Researcher: A phenylalanine on one helix stands out in this site, with several binder side chains gathered around it. The target is a DUF3343 domain-containing protein from Eubacteriales, and the binder is a nanobody.

Target: MRRPELEYLLTFSSFYKAMYARDKLMEQGIHSKQQRVPTQLLRTCGQALLVTGYDLQRIIAVLSENQISTRGIFQAVTSNGTKEYQHI

Starting nanobody: QVQLVESGGGLVQAGGSLRLSCAASGFTGPIYLMAWYRQAPGKQRELVAAIQDDGETAYADFVKGRFTISRGNAKNTVYLQMNSLSVEDTAVYYCATEPDDSIVVGYMYWGQGTQVTVSS

A model of the two together, with the target as the first chain:
Amino acid sequence: MRRPELEYLLTFSSFYKAMYARDKLMEQGIHSKQQRVPTQLLRTCGQALLVTGYDLQRIIAVLSENQISTRGIFQAVTSNGTKEYQHI
Amino acid sequence: QVQLVESGGGLVQAGGSLRLSCAASGFTGPIYLMAWYRQAPGKQRELVAAIQDDGETAYADFVKGRFTISRGNAKNTVYLQMNSLSVEDTAVYYCATEPDDSIVVGYMYWGQGTQVTVSS
């Protein structure tokens, strides 16, 4: 049985875009950790924000209000103790 | 125990240059990124430049090639070379860093800031 986690990986095409998104999320009290996107998720190098413990709708609202586009959003899903990311 | 100490601010005439330095201490692990932010009176704090542990950099659009961020040999020091300064660059400049510690997601450490004042 797969169990979605309250954990998202927001992906971006550039280091600057990820930094900007991180700043805007922090202004709304949403903490994130900046990291490189694993190549298995995207074909090109990119930056990601790991966001844990927040509703997706809150995250999306902040991105939308600040006109921030992502290359994709992935949700952590746990199955039999194995975590993987599902594109949403 | 964690400290970020900025230096190099001051008063400079328009068209001049300043070099800001930030020394980070008290971290037990590697530092993933270091950045410079600024805040002018009555404005929001804004990113100026950032540099990753692999040397990749990012600059805000208003920098327009005038500033250069770099890391020192030990990679716990970051510099901001600011050239062609204008009155609009007047602000308190803050050093910020994100440790590679996974205990607290998204926590950034901030310095106390260094004042940069550009006179016309």

Modeller: That is target Phe15, and the site also includes the positively charged Arg22, Lys33 and Arg36. Numbering runs sequentially along each chain, without an antibody scheme. All structures and binding changes here are computed predictions, not measurements.

Researcher: Binder Asp54 forms a salt bridge with target Arg36, Glu98 bridges to target Arg22 and Lys33, and Met108 rests against that Arg22. After Asp54 to Tyr, Glu98 to His and Met108 to Gln, does the nanobody bind more or less avidly?

Modeller: Less avidly, the prediction suggests, so the starting design remains the parent, the best so far. No reliable pose emerges. Losing salt bridges may matter, but the three mutations cannot be separated.

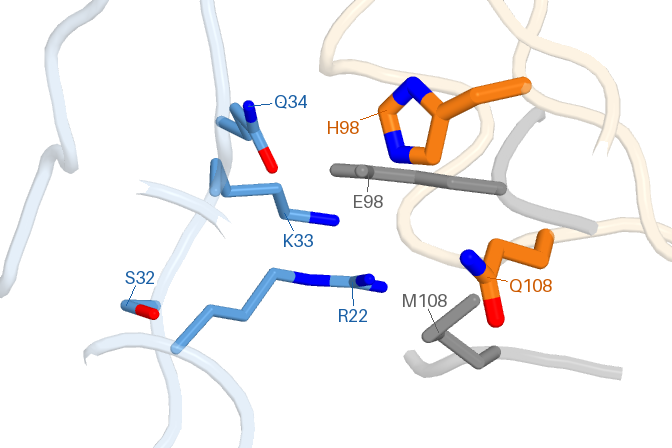
Glu98 to His and Met108 to Gln, with old side chains gray, new ones orange, and target Arg22, Lys33 and Gln34 blue. Throughout, dashed lines are the polar contacts of just the one model drawn; some don't hold up in repeat predictions, and the text doesn't count them.

Researcher: Glu98, in CDR3, also hydrogen-bonds to the backbone of target Gln34. Does Glu98 to Arg alone leave binding intact?

Modeller: No, it impairs predicted binding. Its placement is uncertain, but target Arg22 and Lys33 would plausibly repel another positive charge.

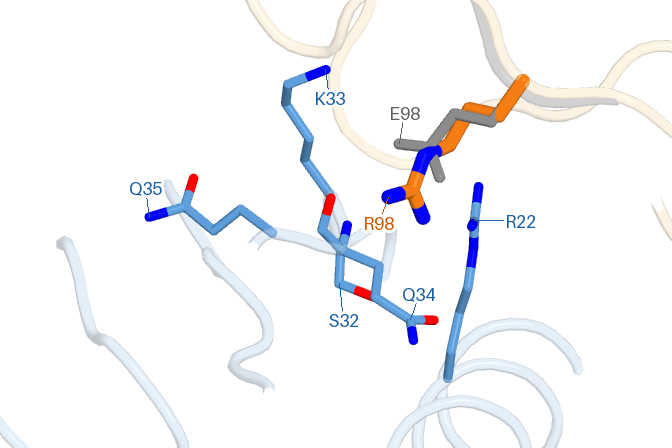
Glu98 to Arg, overlaid on the parent's pose beside target Arg22, Lys33 and Gln34.

Researcher: In CDR1, Tyr32 lies against target Gln34 and Gln35 and hydrogen-bonds to Gln47, while Leu33 meets target Met19 and Gln34. Binder Ile51 grazes target Phe15. With Tyr32 to Gln, Leu33 to Tyr and Ile51 to Asn, does the variant bind more tightly than the parent?

Modeller: No, less tightly in the prediction, with no dependable pose. Lost aromatic packing could contribute, as could a polar residue at 51, which usually faces a nanobody's core.

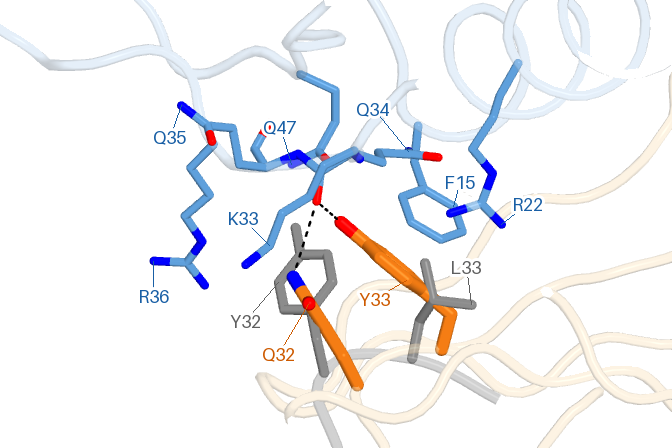
Tyr32 to Gln and Leu33 to Tyr near target Phe15, Gln34, Gln35 and Gln47.

Researcher: In CDR2, Glu56 leans on target Phe15, while Ile51 and Tyr59 only brush target Phe15 and Tyr16 respectively. After Ile51 to Tyr, Glu56 to Ile and Tyr59 to Ile, is binding more or less avid?

Modeller: Less avid, as modelled. The geometry is too uncertain for contacts to explain why.

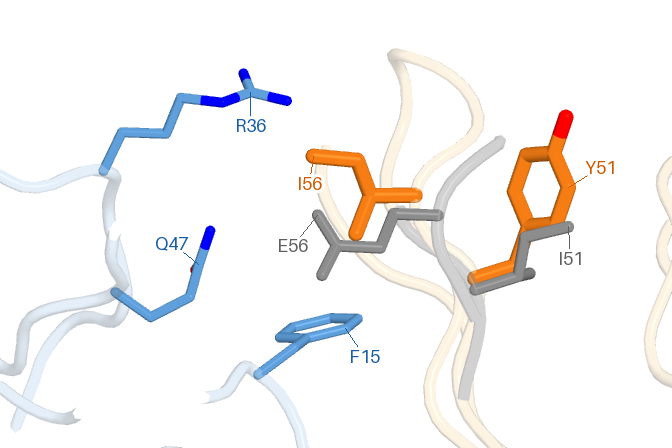
Glu56 to Ile and Ile51 to Tyr near target Phe15, Arg36 and Gln47.

Researcher: Does Glu98 to Gln, which removes the charge paired with target Arg22 and Lys33, leave binding intact?

Modeller: Yes, and it greatly improves predicted binding, so this becomes the parent. Gln98 hydrogen-bonds to target Arg22, keeps the bond to the Gln34 backbone and fits against Gln34. Binder Leu33 also gains contact with target Phe15. A neutral amide may suit this spot because it keeps glutamate's reach while costing less to withdraw from water.

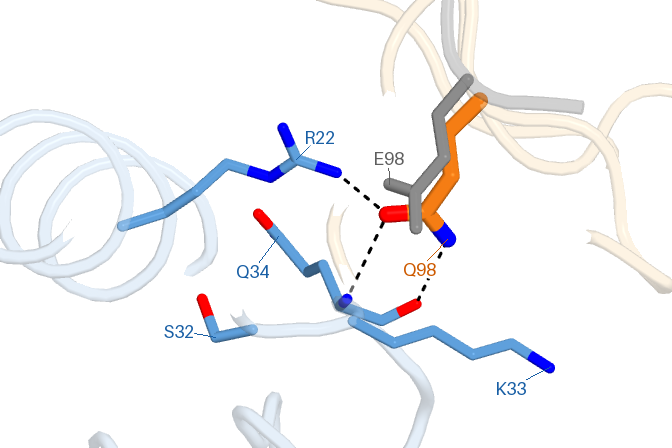
Glu98 to Gln beside target Arg22, Lys33 and Gln34.

Researcher: Binder Ala50 sits against target Phe15 and Met19, Ile51 skims that Phe15, and Gly106 shares a backbone hydrogen bond with target Ser32. Do Ala50 to Lys, Ile51 to Tyr and Gly106 to Ala give tighter binding than the new parent's?

Modeller: No, predicted binding is far weaker, and no clear pose forms. Lysine may be too long and charged for that hydrophobic patch, though either other mutation could contribute.

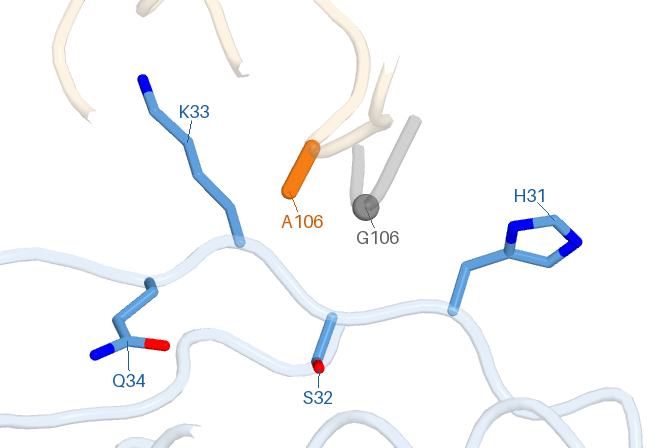
Gly106 to Ala, overlaid on the parent's pose near target His31, Ser32 and Lys33.

Researcher: Binder Tyr32 now spans target Gln34 to Arg36, hydrogen-bonding to Gln47 and the Arg36 backbone. Binder Glu56 still meets target Phe15. After Tyr32 to Arg and Glu56 to Asp, is binding more or less avid?

Modeller: Far less avid, by prediction. The pose is unresolved, but replacing a flat ring with a positive charge beside target Arg36 is a plausible cause.

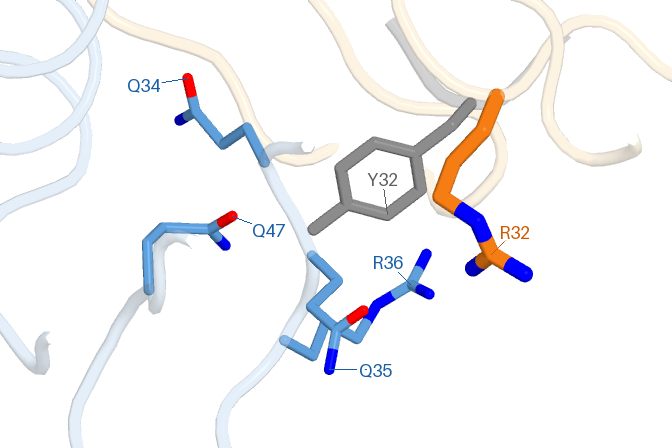
Tyr32 to Arg beside target Gln34, Gln35, Arg36 and Gln47.

Researcher: Binder Tyr59 and Asp100 make glancing contact with target Tyr16 and Lys33 respectively. Do Tyr59 to Glu and Asp100 to Asn leave binding intact?

Modeller: Yes, predicted binding is essentially untouched, and the parent stays. Both replacements remain at the fringe, which probably explains the tolerance.

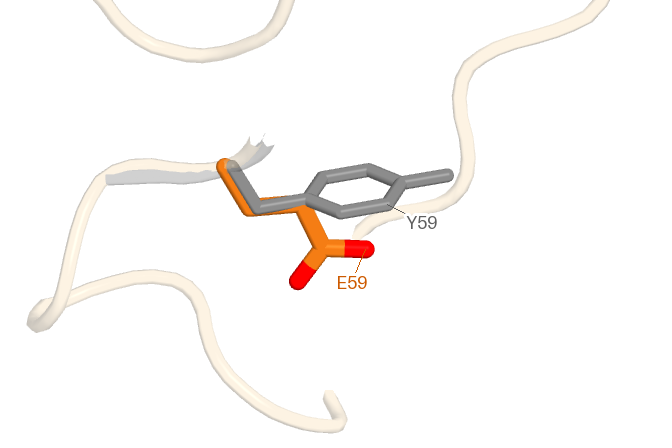
Tyr59 to Glu, with no target residue close enough to draw.

Researcher: Binder Gln52 contacts target Phe15 and hydrogen-bonds to target Gln47. Does the Gln52 to Arg variant bind more tightly than the parent?

Modeller: No, about as tightly in the model, so it is not kept. Arg52 preserves both interactions and adds packing against target Gln47 and Arg36, perhaps offset by repulsion between the arginines.

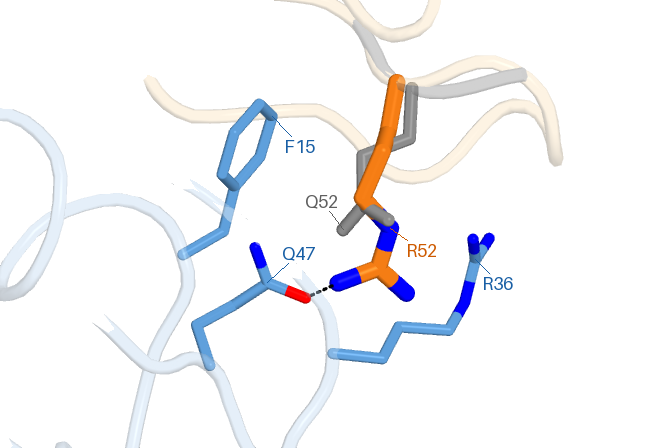
Gln52 to Arg beside target Phe15, Arg36 and Gln47.

Researcher: In CDR3, Val104 has no consistent partner and Val105 touches target Ser32. After Val104 to Pro and Val105 to Pro, is binding more or less avid?

Modeller: More avid, the prediction suggests, and both prolines enter the parent. Pro105 rests on target Lys33, and the backbone of binder Gly106 gains a hydrogen bond to target Arg22. Proline restricts backbone motion, so the pair may help hold the loop in shape.

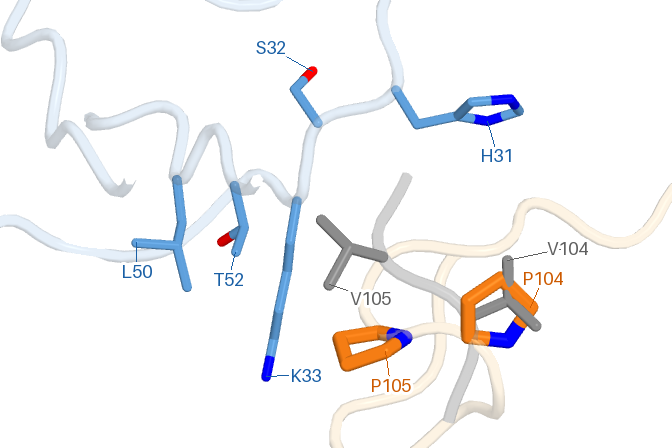
Val104 to Pro and Val105 to Pro near target His31, Ser32 and Lys33.

Researcher: Binder Gln98 hydrogen-bonds to target Arg22 and Gln34, while Pro99 makes no lasting contact. Do Gln98 to Glu and Pro99 to Leu leave binding intact?

Modeller: No, they impair computed binding. Glu98 regains its salt bridge to target Arg22 and Leu99 grazes target Lys33, but binder Tyr32 loses its packing against target Arg36. Either the restored charge or a looser loop could be responsible.

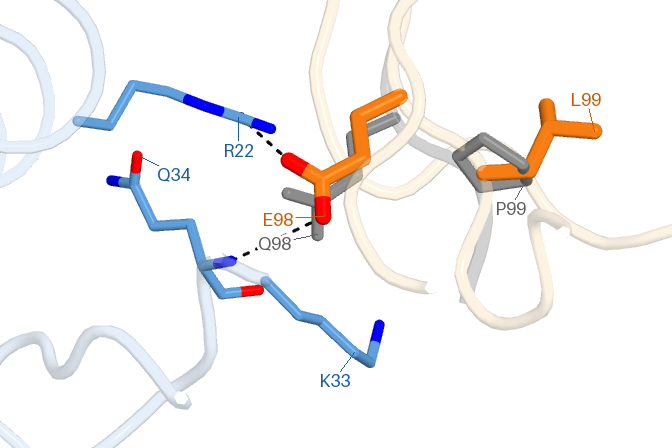
Gln98 to Glu and Pro99 to Leu beside target Arg22, Lys33 and Gln34.

Researcher: Binder Pro105 lies against target Lys33. Does the Pro105 to Asn variant bind more tightly than the parent?

Modeller: No, it is expected to bind just as tightly, and the parent stands. Binder Asn105 and Tyr107 both settle against target His31, possibly making up for the lost contact. Proline at 105 therefore seems dispensable.

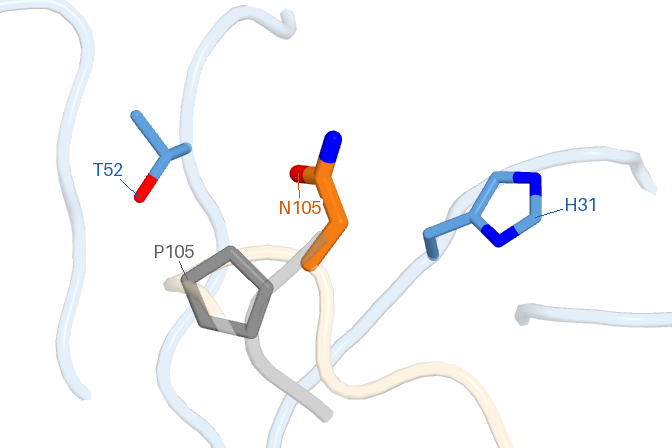
Pro105 to Asn near target His31 and Thr52, with the parent overlaid on the variant's pose.

Researcher: Binder Tyr32 hydrogen-bonds to target Gln47 and the Arg36 backbone, and binder Asp53 pairs with that arginine's charge. After Tyr32 to Phe and Asp53 to Phe, is binding more or less avid?

Modeller: Far less avid in the prediction, without a trustworthy pose. Phenylalanine offers neither a hydroxyl nor a charge, so lost polar contacts are a likely cause, though each mutation's share is unknown.

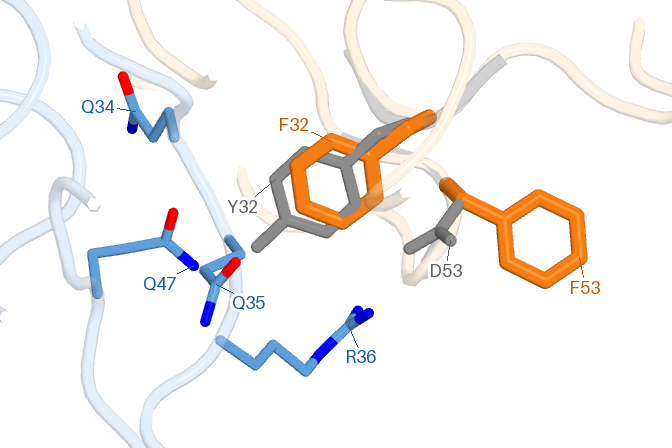
Tyr32 to Phe and Asp53 to Phe, overlaid on the parent's pose near target Arg36 and Gln47.

Researcher: Binder Gly29 has no regular target contact, while Gln98 engages target Arg22 and Gln34. Do Gly29 to Phe and Gln98 to Glu leave binding intact?

Modeller: No, they severely impair predicted binding. Glu98 bridges to target Arg22 and Lys33 but loses the Gln34 backbone bond, which may be a poor trade. Phe29 finds no steady partner, though it might distort CDR1.

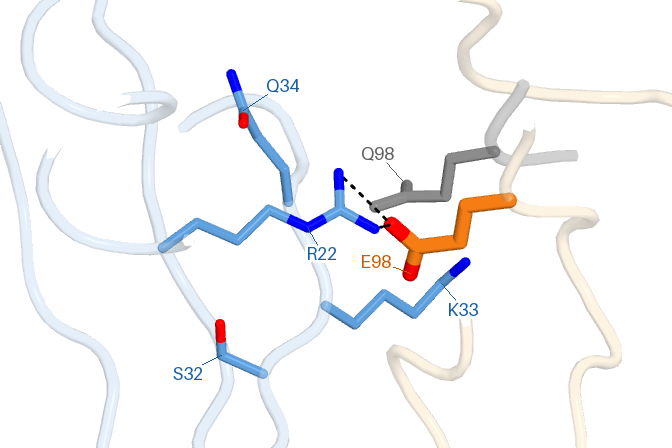
Gln98 to Glu beside target Arg22, Ser32, Lys33 and Gln34.

Researcher: Take those same positions, plus binder Gln52, which touches target Phe15 and Gln47. With Gly29 to Ser, Gln52 to Leu and Gln98 to Glu, does the variant bind more tightly than the parent?

Modeller: No, about as tightly, as computed, and it is not carried forward. Glu98 makes both salt bridges and keeps the bond to target Gln34, Leu52 retains only the target Phe15 contact, and Ser29 stays unengaged. Glutamate can thus be tolerated, perhaps because another mutation compensates.

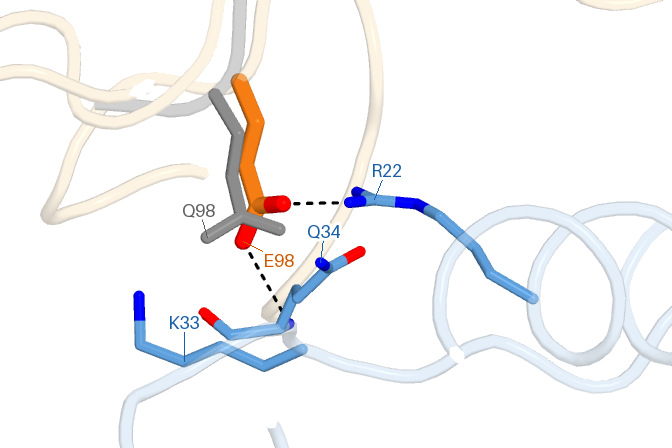
Gln98 to Glu beside target Arg22, Lys33 and Gln34.

Researcher: Binder Met108 rests against target Arg22. After Met108 to Glu, is binding more or less avid?

Modeller: Far less avid, the model suggests. Glu108 gains a salt bridge to target Arg22 and touches Met26, but binder Gly106 loses its backbone bond to that arginine. The new charge pair may not repay that loss and the cost of shedding water.

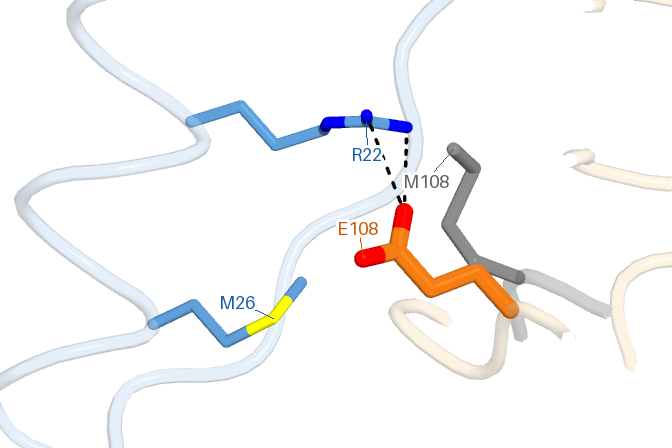
Met108 to Glu beside target Arg22 and Met26.

Researcher: Binder Thr57 and Tyr59 skim target Phe15 and Tyr16 respectively, and Gln98 bonds to target Arg22 and Gln34. Do Thr57 to Gly, Tyr59 to Leu and Gln98 to Asp leave binding intact?

Modeller: No, predicted binding falls sharply. Gly57 and Leu59 remain peripheral. Asp98 bridges to target Arg22 and Lys33 but loses Gln34, and binder Tyr32 loses its bond to the target Arg36 backbone. Aspartate may be too short, although the CDR2 mutations could also matter.

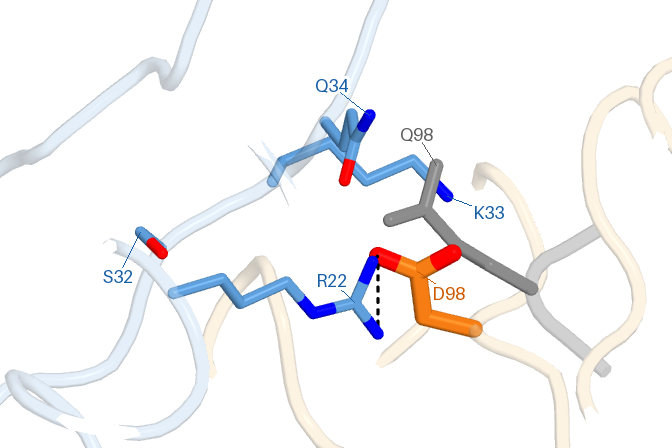
Gln98 to Asp beside target Arg22, Lys33 and Gln34.

Researcher: Binder Gln52 meets target Phe15 and Gln47, Ile103 has no stable partner, and Pro105 touches target Lys33. With Gln52 to Arg, Ile103 to Gly and Pro105 to Phe, does the variant bind more tightly than the parent?

Modeller: Yes, more tightly by prediction, and it becomes the parent. Arg52 keeps the old contacts, the Gly103 backbone bonds to target Lys33, and binder Phe105 and Tyr107 lie against target His31. Binder Gln98 and Asp100 lose hydrogen bonds to target Arg22 and Lys33 respectively. Since Arg52 alone is neutral in an earlier parent, the CDR3 mutations may explain the gain, but neither is isolated.

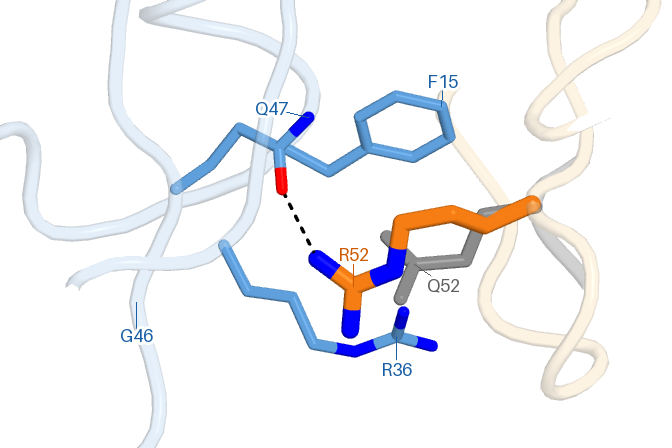
Gln52 to Arg beside target Phe15, Arg36, Gly46 and Gln47.

Researcher: Binder Leu33 contacts target Phe15, Met19 and Gln34, Ser102 brushes target Lys33, and Phe105 meets target His31. After Leu33 to Phe, Ser102 to Glu and Phe105 to Pro, is binding more or less avid?

Modeller: Apparently neither; predicted binding looks unchanged, so the parent stays. Phe33 keeps the same partners, Glu102 remains marginal, and Pro105 shifts to target Ser32 and Lys33. Binder Asp101 takes over from Gly103 in bonding to that lysine, suggesting the loop has comparable alternative arrangements.

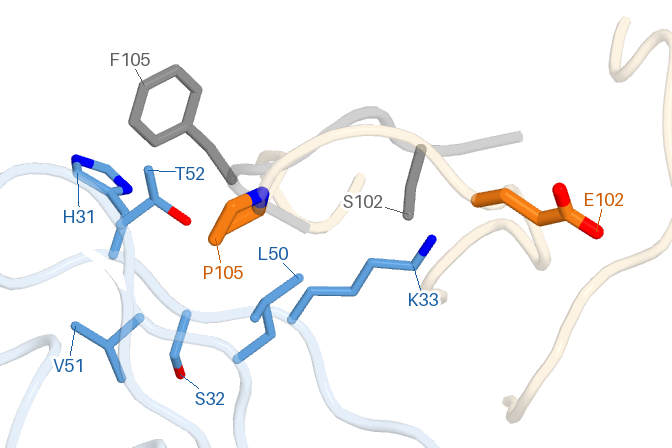
Phe105 to Pro and Ser102 to Glu near target His31, Ser32 and Lys33.

Researcher: Which design is best overall?

Modeller: The one carrying Gln52 to Arg, Glu98 to Gln, Ile103 to Gly, Val104 to Pro and Val105 to Phe. It is predicted to bind far better than the start, with a confidently modelled interface.

Its sequence: QVQLVESGGGLVQAGGSLRLSCAASGFTGPIYLMAWYRQAPGKQRELVAAIRDDGETAYADFVKGRFTISRGNAKNTVYLQMNSLSVEDTAVYYCATQPDDSGPFGYMYWGQGTQVTVSS

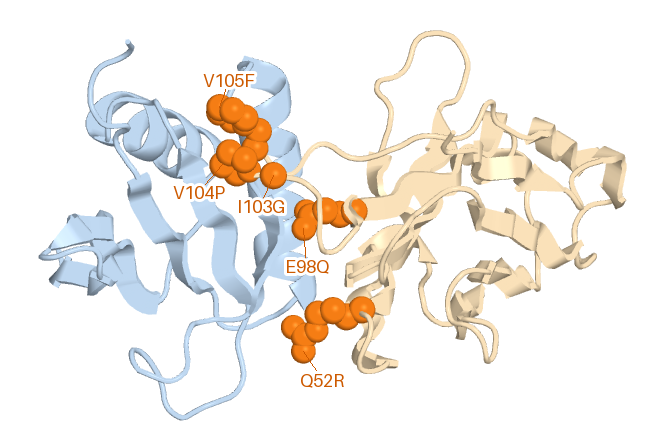
The whole final complex, with the target pale blue, the binder pale orange and side chains that differ from the start as orange spheres.

Researcher: What does this target want from a binder?

Modeller: The predictions favor hydrophobic cover for target Phe15, Tyr16 and Met19, supplied by binder Leu33, Leu47 and the small Ala50 and Ala58. Around that patch, the best design keeps Tyr32 along the target strand from Gln34 to Arg36, Tyr37 bonded to target Asp23, and Asp53 and Asp54 paired with target Arg36. These positions are either unvaried or changed only in combination, so their individual importance is less certain.

The clearest preferences lie near target Arg22: a neutral glutamine at binder position 98 that reaches the target Gln34 backbone, and methionine over glutamate at 108. Binder positions 103 to 105 fare best as glycine, proline and phenylalanine, although 105 accepts several side chains.

The predictions argue against arginine at 98 and, more tentatively, against replacing Tyr32 or enlarging Ala50. They also caution against adding acids simply because the site is positive, since a new salt bridge here can come at the expense of packing and backbone hydrogen bonds.